# A minibinder against a Flavobacteriales four-helix bundle

The surface we set out from ran along the last helix of a four-helix bundle protein from a Flavobacteriales bacterium. An 80-residue minibinder laid its β-sheet across that helix and the tail beyond it, while a binder loop and the binder's second helix reached neighboring parts of the bundle.

The target, possibly one domain of a larger protein: MAITRFEYSIAWQKSMDMAVAVTDAVDNCKRFCFVDQVYRASVSVPSNIAEGFERPTKPDRLKYLVIAKGSCNETRSLLIFGKRKRLINAEQFEQLHGMVQESGKLIHAVMNSPYV

The starting binder: DDDWFRIIVSKYDGSDDDFDDDDYYVIQVFAREDGDEHLVAITVADSEEEAENLAKQLIKIIETYSSEDAIEKILKLFQR

Folding the sequences together gives this model.
Amino acid sequence: MAITRFEYSIAWQKSMDMAVAVTDAVDNCKRFCFVDQVYRASVSVPSNIAEGFERPTKPDRLKYLVIAKGSCNETRSLLIFGKRKRLINAEQFEQLHGMVQESGKLIHAVMNSPYV
Amino acid sequence: DDDWFRIIVSKYDGSDDDFDDDDYYVIQVFAREDGDEHLVAITVADSEEEAENLAKQLIKIIETYSSEDAIEKILKLFQR
């Protein structure tokens, strides 16, 4: 049985877990511009993975995976910013950074799979 | 037509990945069902030991369950 639903994708599942954890970490932050950027970047990762699943051609699927990976990089940059501004603590940073790295590795692996 | 599973374990060079300079492993499972070949699941592991353990568990699943049940177990294993 072919996997045709994004919910069964490991990349989507892990990136959604990452997005939830990242946004939870900033829910009590009063720096609304930072929080807004964090939400947009982190949620964009699983959203673009899911969008790619509905595309009928490989170039379109890869396009969305490229966007998802870019959003992973943006999320990582925002986490570094948040740590340096003390908007997230070191323990939160280590957990969240690891989740972002795992998501990026999964997206990269999917992009290089012969059946993407 | 023959149904089968294929497990591929690959070492990825972390220096080509923007997130992490450390090498990592990619584990892919492919299946052929009724003449249709597709990717069942893909995951990553940070060590050779973890990748080997996943491969051993995949082999056991494939040897133990029917094709449909095996796919379900593989997906659950990778969601770990």
């Amino acid at each position: 049985m072919a996997i045709t639903r994004f919910e069964y994708s490991i990349a989507w599942q892990k990136s959604m877990d990452m997005a939830v954890a990242v946004t939870d970490a900033v829910d009590n932050c009063k720096r609304f511009c930072f929080v807004d950027q964090v939400y947009r970047a982190s949620v964009s990762v699983p959203s673009n993975i899911a969008e790619g699943f509905e595309r009928p051609t490989k170039p379109d699927r890869l396009k969305y995976l490229v966007i998802a990976k870019g959003s992973c990089n943006e999320t990582r940059s925002l986490l570094i910013f948040g740590k340096r501004k003390r908007l997230i603590n070191a323990e939160q940073f280590e957990q969240l950074h690891g989740m972002v790295q795992e998501s990026g590795k999964l997206i990269h692996a999917v992009m290089n799979s012969p059946y993407v | 037509d023959d149904d089968w599973f294929r497990i591929i374990v690959s070492k990825y060079d972390g220096s080509d990945d923007d997130f992490d300079d450390d090498d990592y492993y990619v584990i892919q499972v492919f299946a052929r069902e009724d003449g249709d070949e597709h990717l069942v699941a893909i995951t990553v592991a940070d060590s050779e030991e973890e990748a080997e353990n996943l491969a051993k568990q995949l082999i056991k699943i494939i040897e133990t369950y029917s094709s449909e049940d095996a796919i379900e177990k593989i997906l659950k294993l990778f969601q770990r």

Every structure here was predicted, and every statement about binding was inferred from those predictions, with nothing measured. Each mutant was made from the current lead, at first the starting binder, and compared with it.

## The second helix and the central sheet

We began with F78I, in the binder's second helix, where Phe78 lay against the target's Ile10. The mutant was predicted to be a worse binder, and we kept the starting design. Isoleucine still touched Ile10, so the contacts did not explain the loss. Its β-branched side chain may have suited the helix less well.

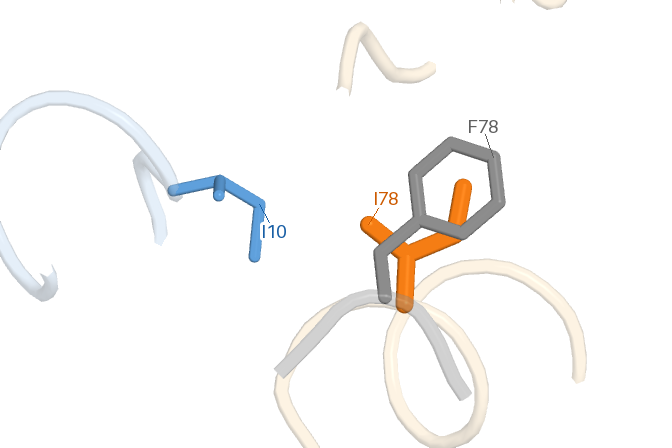
F78I beside the target's Ile10, with the old side chain gray, the new one orange and target residues blue, as in all the close-ups. Here and below, any dashes link polar atoms that lie close in one sampled model; some don't hold up in repeat predictions, and the text doesn't count them.

On the third strand, I42M replaced an isoleucine that rested on the target's Ala109 and Val110. After this mutation, the binder was predicted to bind more loosely, and the lead stood. Methionine reached both residues, but the hydrogen bond from the binder's Gln28 to the target's Ser113 disappeared. A longer, more flexible side chain may have disturbed the seating of the sheet.

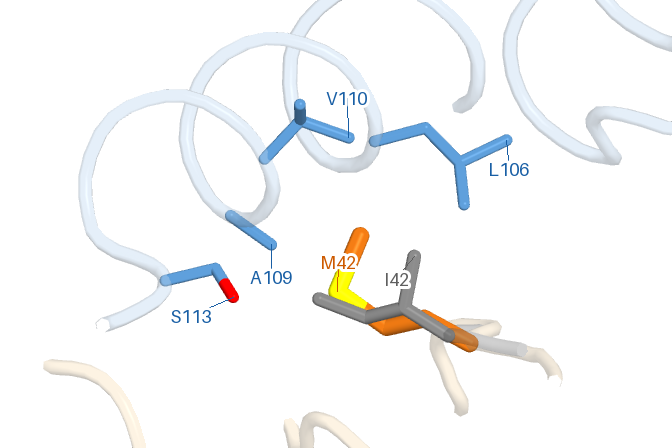
I42M with the target's Leu106, Ala109, Val110 and Ser113.

Next door, on the second strand, Y24L removed a tyrosine that lay along the target's Lys105. The predicted binding outlook was strongly negative, and the mutation was dropped. The mutant could not be placed reliably on the target, so there were no new contacts to read. Plausibly, a flat ring covered the lysine's hydrocarbon stem in a way leucine could not.

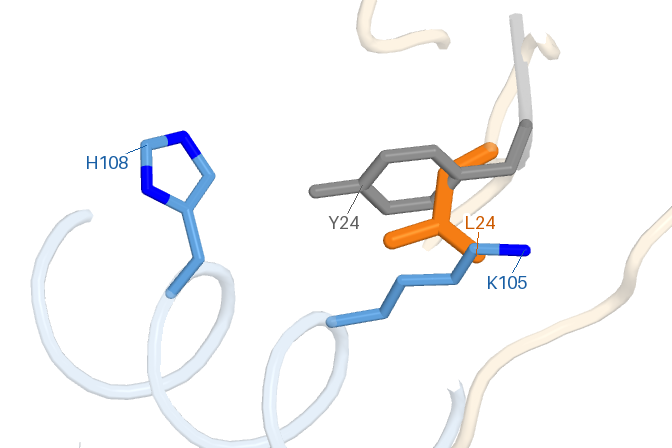
Y24L, laid onto the earlier design's pose, with the target's Lys105 and His108.

V44Y changed a third-strand valine that sat against the target's Lys105 and Leu106. When it was introduced into the current lead, predicted binding weakened sharply, and we left it behind. Again no trustworthy binding arrangement emerged. I would infer that the gap between sheet and helix had too little room for a tyrosine.

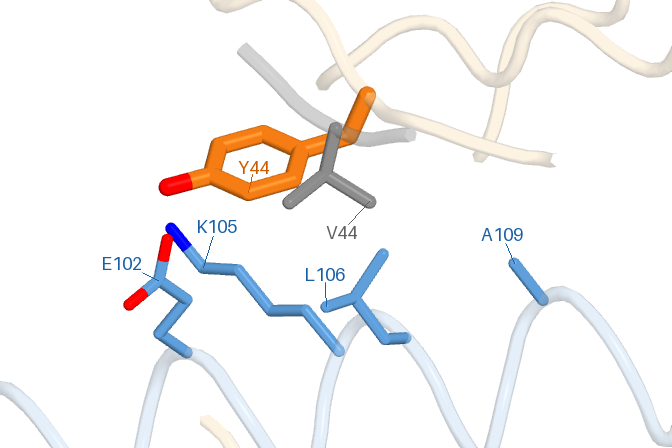
V44Y with the target's Glu102, Lys105, Leu106 and Ala109.

R80K altered the binder's last residue, whose backbone hydrogen-bonded to the target's Lys14. The computed verdict was that it was inconsequential, so the lead stayed. Lysine kept that bond, as one might expect of a main-chain interaction, although the binder's His38 slipped off the target's Ala2.

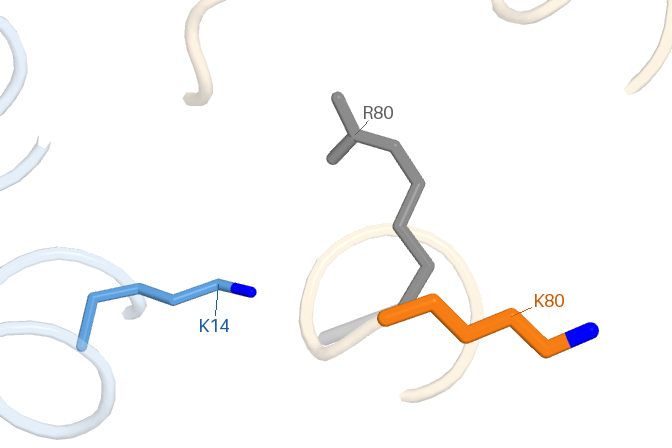
R80K beside the target's Lys14.

## Across the sheet and into the loop

Y12L/Y24F/F30V/Q79R changed four binder positions together. On the first strand, Tyr12 had touched the target's His108. On the second, Tyr24 had covered the target's Lys105, and Phe30 its Pro114 and Tyr115. In the second helix, Gln79 had met the target's Gln13. This mutant was predicted to be a better binder, and it became the current lead.

Leu12 now reached the target's His108 and Asn112, and Phe24 its Lys105 and His108. Val30 kept only Tyr115, while Arg79 just grazed Gln13. Elsewhere, the binder's Ile8 met the target's Tyr115, its Thr43 met Ile10, and its Leu39 formed a main-chain hydrogen bond with Ile3. The sheet may have settled more snugly, but no single mutation could take the credit. Position 24 at least tolerated losing its hydroxyl when the ring remained.

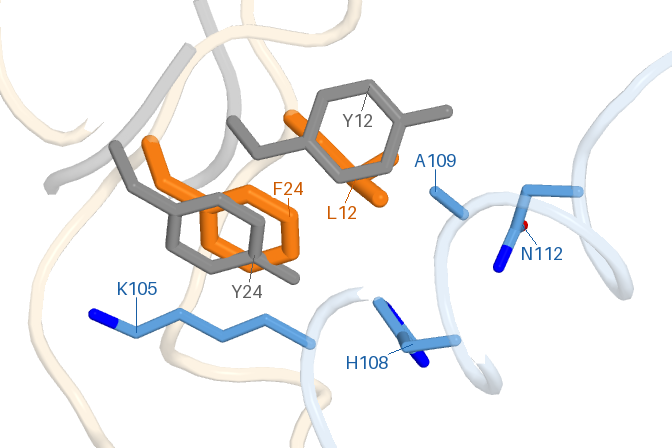
Y12L and Y24F with the target's Lys105, His108, Ala109 and Asn112.

F19D put a charge in a binder loop, where Phe19 had touched the target's Asn73, Arg76, Gln101 and Gly104. Afterward, the binder was expected to bind as before, and we kept phenylalanine. Aspartate made no lasting contact. The binder also lost its Asp20 salt bridge to the target's Lys105 and its main-chain bond to Ile3, while its Leu12 gained the target's Ala109. The ring apparently contributed less than its many neighbors suggested.

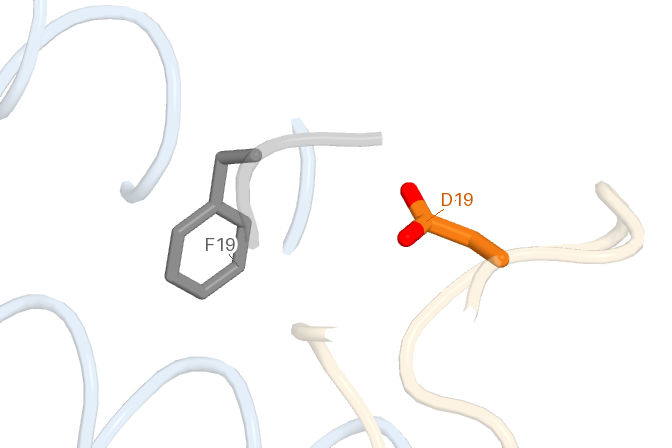
F19D, with the old binder laid onto the new pose and no target residue close enough to draw.

## Around the target's two ends

L39A trimmed a third-strand leucine that, in the current lead, leaned on the target's Tyr115 and shared a main-chain hydrogen bond with its Ile3. The predicted outlook was positive, and this became the new lead. Ala39 still touched Tyr115, and its backbone now bonded to the backbone of that tyrosine instead. The binder's Glu33 gained the target's Met1, although its Asp20 lost the salt bridge to Lys105 and its Arg80 came near the like-charged Lys14. A smaller side chain probably let the strand approach the target's tail.

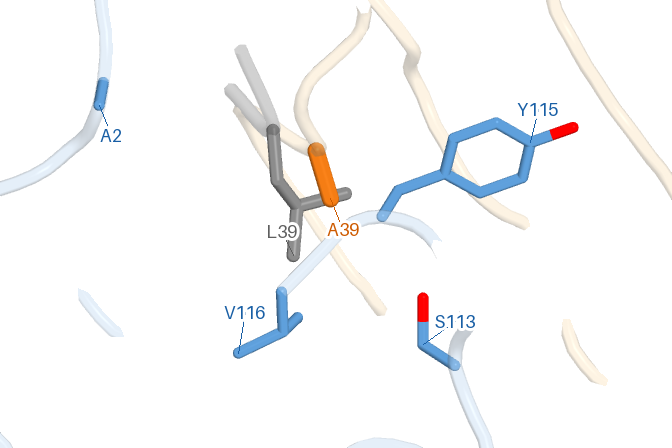
L39A with the target's Ala2, Ser113, Tyr115 and Val116.

One position earlier, H38F replaced a histidine that touched the target's Ala2. In the current lead, it left predicted binding essentially unchanged and was not kept. Phenylalanine covered the target's Met1 as well as Ala2, but the binder's Glu33 lost Met1, perhaps making it an even trade.

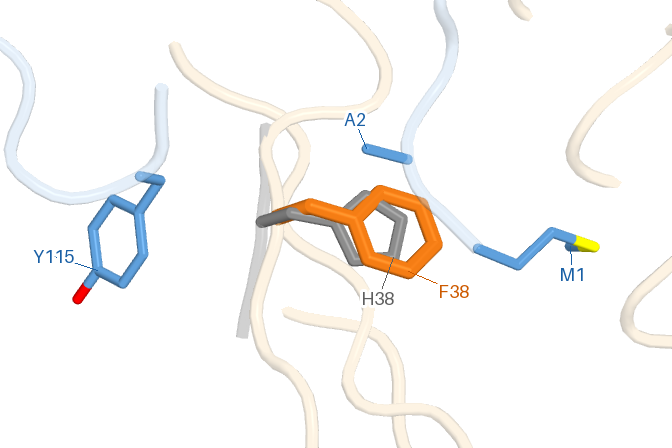
H38F with the target's Met1, Ala2 and Tyr115.

Back in the second helix, R79M replaced the arginine that grazed the target's Gln13. The computed verdict was no real difference, and arginine stayed. Methionine settled against Gln13, and the binder's Arg80 no longer sat close to the target's Lys14. Both changes looked helpful, but this edge apparently mattered little in that lead.

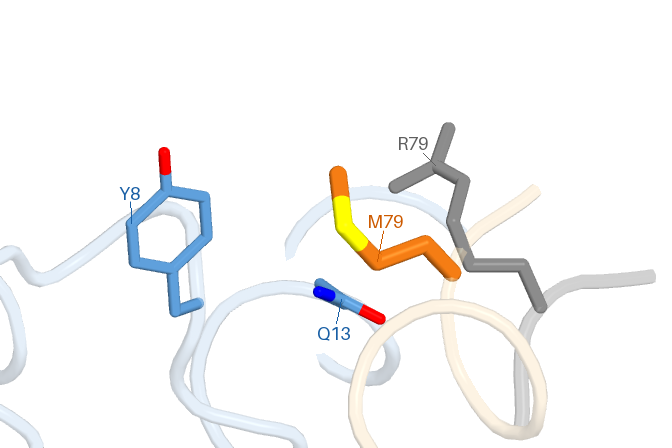
R79M with the target's Tyr8 and Gln13.

Q28F exchanged a second-strand glutamine, hydrogen-bonded to the target's Ser113, for an aromatic ring. The mutant was modelled as a far worse binder and was discarded. The ring touched the target's Ser113, Pro114 and Tyr115 but could not make the hydrogen bond. Tyr115 also lost its contacts with the binder's Ile8 and Glu37, and its main-chain bond to Ala39. The added bulk seemed to have pushed the tail out of place.

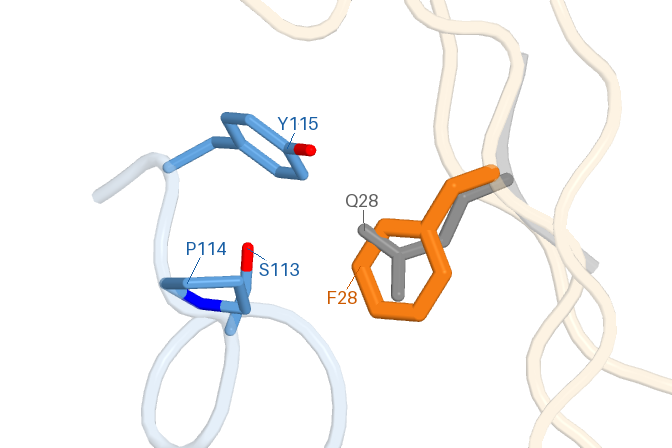
Q28F with the target's Ser113, Pro114 and Tyr115.

I8V shortened a first-strand isoleucine that also touched the target's Tyr115. After this mutation, the binder was predicted to bind much as it had, so Ile8 remained. Valine kept the contact, and the binder's Gln28 gained one with Tyr115 as its Glu37 lost one. The binder's Ile42 also left the target's Ala109. Either branched hydrophobic residue appeared adequate at position 8.

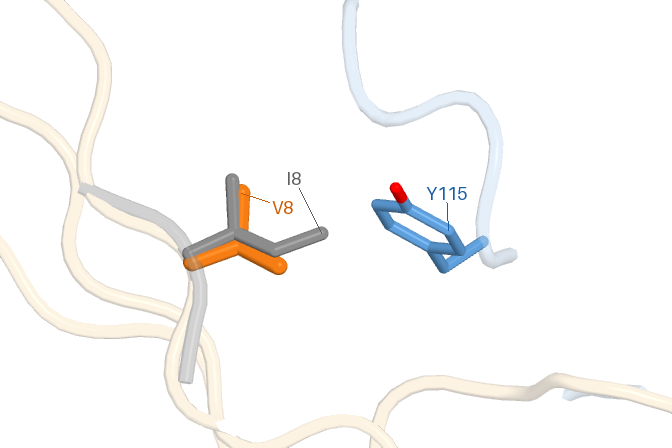
I8V beside the target's Tyr115.

## The second helix, the loops and the sheet's rim

F78A cut back the helical phenylalanine that lay against the target's Ile10. The predicted binding outlook was favorable, and the mutant took over as the current lead. Alanine only brushed Ile10, but the binder's Arg79 gained a backbone hydrogen bond to the target's Lys14 and a salt bridge to the target's Asp17. The binder's Arg80 moved away from Lys14, and its Glu33 lost a hydrogen bond to the backbone of the target's Met1. Small, helix-friendly alanine may have let the helix end reposition in a way isoleucine had not, although those two were tried in different leads.

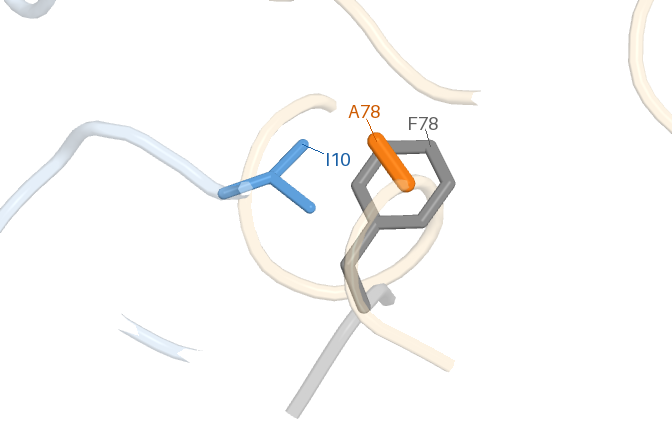
F78A beside the target's Ile10.

Then came F19D/A39V/D46N/A55V. In this lead, the binder's Phe19 touched the target's Cys72, Asn73, Val100 and Gly104, and its Ala39 held Tyr115 through side chain and backbone. Its loop residue Asp46 formed a salt bridge with the target's Lys105, while its Ala55, in the first helix, made no regular contact. With all four mutations introduced, predicted binding weakened, and the lead stood.

Asp19 and Val55 found no steady partner, and Asn46 hydrogen-bonded to Lys105. Val39 touched Tyr115 but lost the main-chain bond. The binder's Glu37 also left Tyr115, and its Ile71 left the target's Met1. Since F19D alone had been neutral earlier, A39V was a reasonable suspect, though it was not isolated.

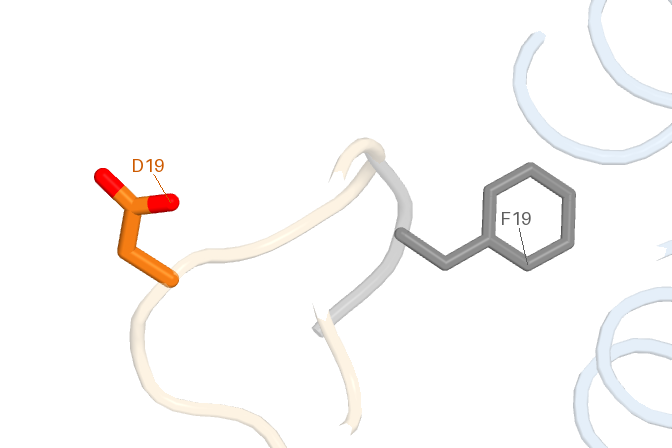
F19D, from the combined mutant, with the old binder laid onto the new pose and no target residue near enough to draw.

D13P/Q28D/V30I/A39V altered the binder's Asp13, a loop residue with no steady partner, along with Gln28, which bonded to the target's Ser113, and Val30 and Ala39, which both met its Tyr115. The computed verdict was detrimental, and none was kept. Pro13 grazed the target's His108, Asp28 kept the Ser113 bond and touched Tyr115, and Ile30 stayed on Tyr115. Val39 reached the target's Tyr115 and Val116, but once more the main-chain bond vanished, along with the same contacts from the binder's Glu37 and Ile71. That repetition suggested crowding at position 39 without proving it.

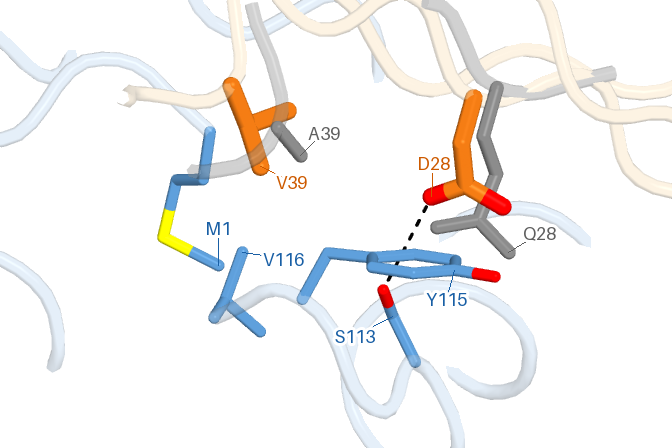
A39V and Q28D with the target's Met1, Ser113, Tyr115 and Val116.

H38F came up again, now in a lead whose His38 only skimmed the target's Tyr115. It was predicted to be a neutral change and was not adopted. The ring again covered the target's Met1 and Ala2, while the binder's Phe19 lost the target's Asn73. Covering the target's possibly mobile N-terminus seemed to buy little.

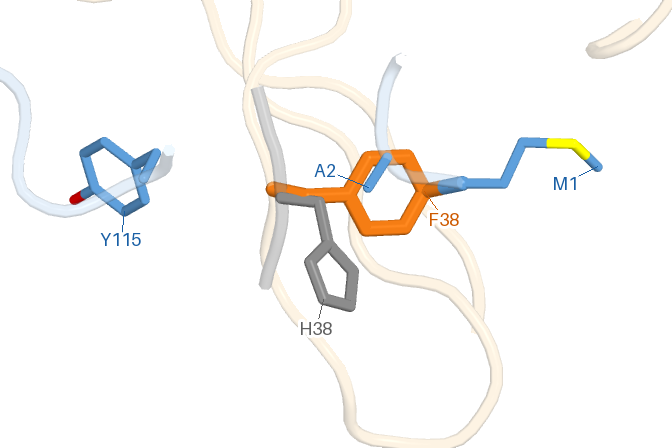
H38F in this lead, with the target's Met1, Ala2 and Tyr115.

A55V, on its own, enlarged the first-helix alanine that had no target partner. The binder was expected to bind as before, and alanine stayed. Valine made no steady contact either, which fitted a position outside the interface. The binder's Leu12 and Phe24 both lost the target's His108, at no evident cost.

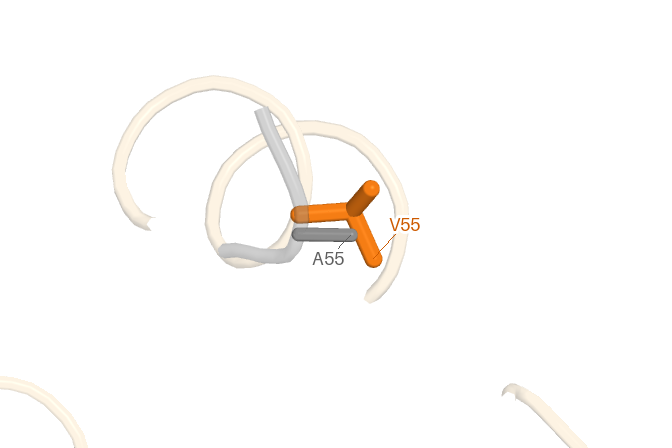
A55V, with no target residue close enough to draw.

D13K reversed the charge of the unpartnered loop aspartate. The predicted outlook was neutral, and the lead was unchanged. The backbone of Lys13 hydrogen-bonded to the target's His108, and the binder's Ser15 bonded to the target's Lys69, while its Phe19 left Cys72, Asn73 and Gly104. The loop appeared able to trade one set of contacts for another.

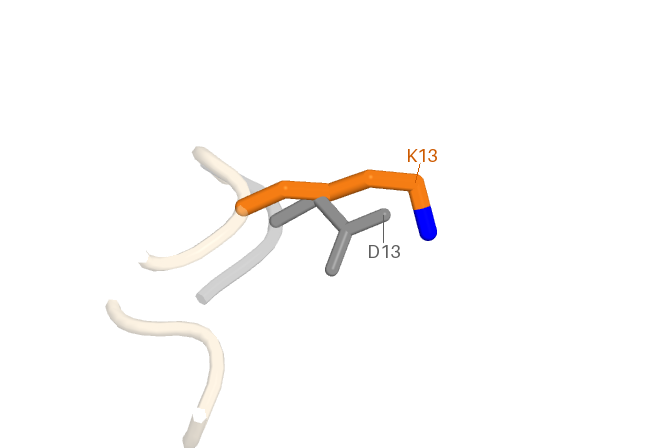
D13K, with no target residue near enough to draw.

D46N, by itself, removed the charge from the aspartate paired with the target's Lys105. When it was introduced, predicted binding was essentially unchanged, and we retained aspartate. Asparagine hydrogen-bonded to the lysine, which apparently sufficed, even though the binder's Leu12 lost the target's His108 and its Ile71 lost Met1. With F19D, A55V and D46N each neutral alone, suspicion in their combined mutant rested further on A39V, although combined effects remained possible.

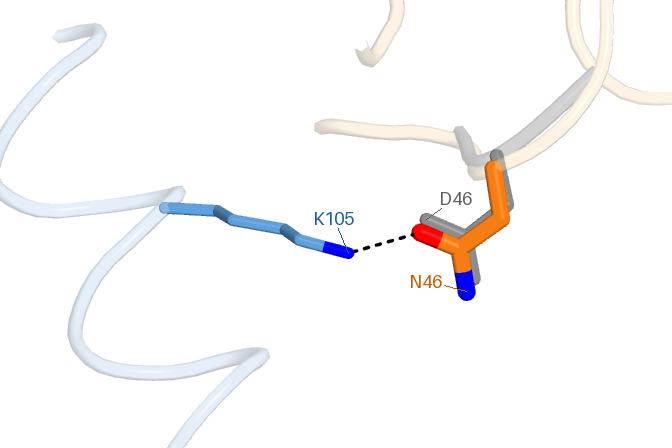
D46N beside the target's Lys105.

## The whole interface

The best design carried Y12L/Y24F/F30V/L39A/F78A/Q79R. It was predicted to bind far better than the starting binder, with a confidently modelled interface.

Its sequence: DDDWFRIIVSKLDGSDDDFDDDDFYVIQVVAREDGDEHAVAITVADSEEEAENLAKQLIKIIETYSSEDAIEKILKLARR

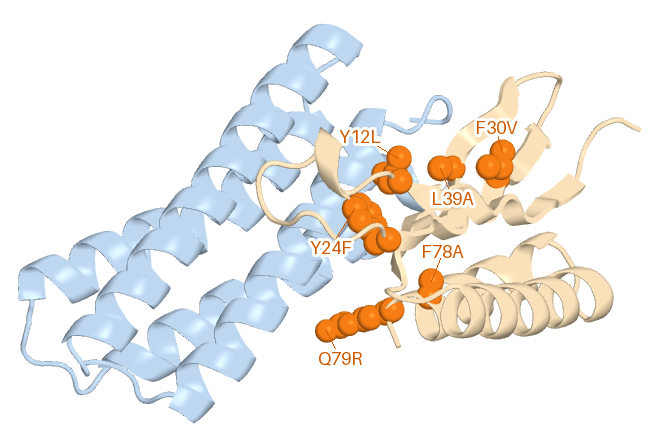
The whole final complex, with the target pale blue, the binder pale orange and side chains that differ from the start as orange spheres.

So what did this target want? Along its last helix, from Lys105 to Val110, the predictions favored an aromatic ring at binder position 24 and compact, branched hydrophobic residues at 42 and 44. Leucine at 24, methionine at 42 and tyrosine at 44 were the choices to avoid.

At the target's tail, they favored glutamine at binder position 28, bonded to Ser113, and alanine at 39, whose backbone paired with Tyr115. Modest hydrophobic residues at binder positions 8 and 30 completed that site. A ring at 28 was strongly disfavored, and valine at 39 remained suspect.

Near the target's first helix, they favored alanine at binder position 78, alongside an Arg79 that reached the target's Asp17. Binder positions 13, 19, 38, 46, 55 and 80 tolerated the single mutations tried. Overall, the predictions favored a closely seated sheet with small side chains at the tight spots, and extra bulk did not improve modelled binding even where it touched more of the target.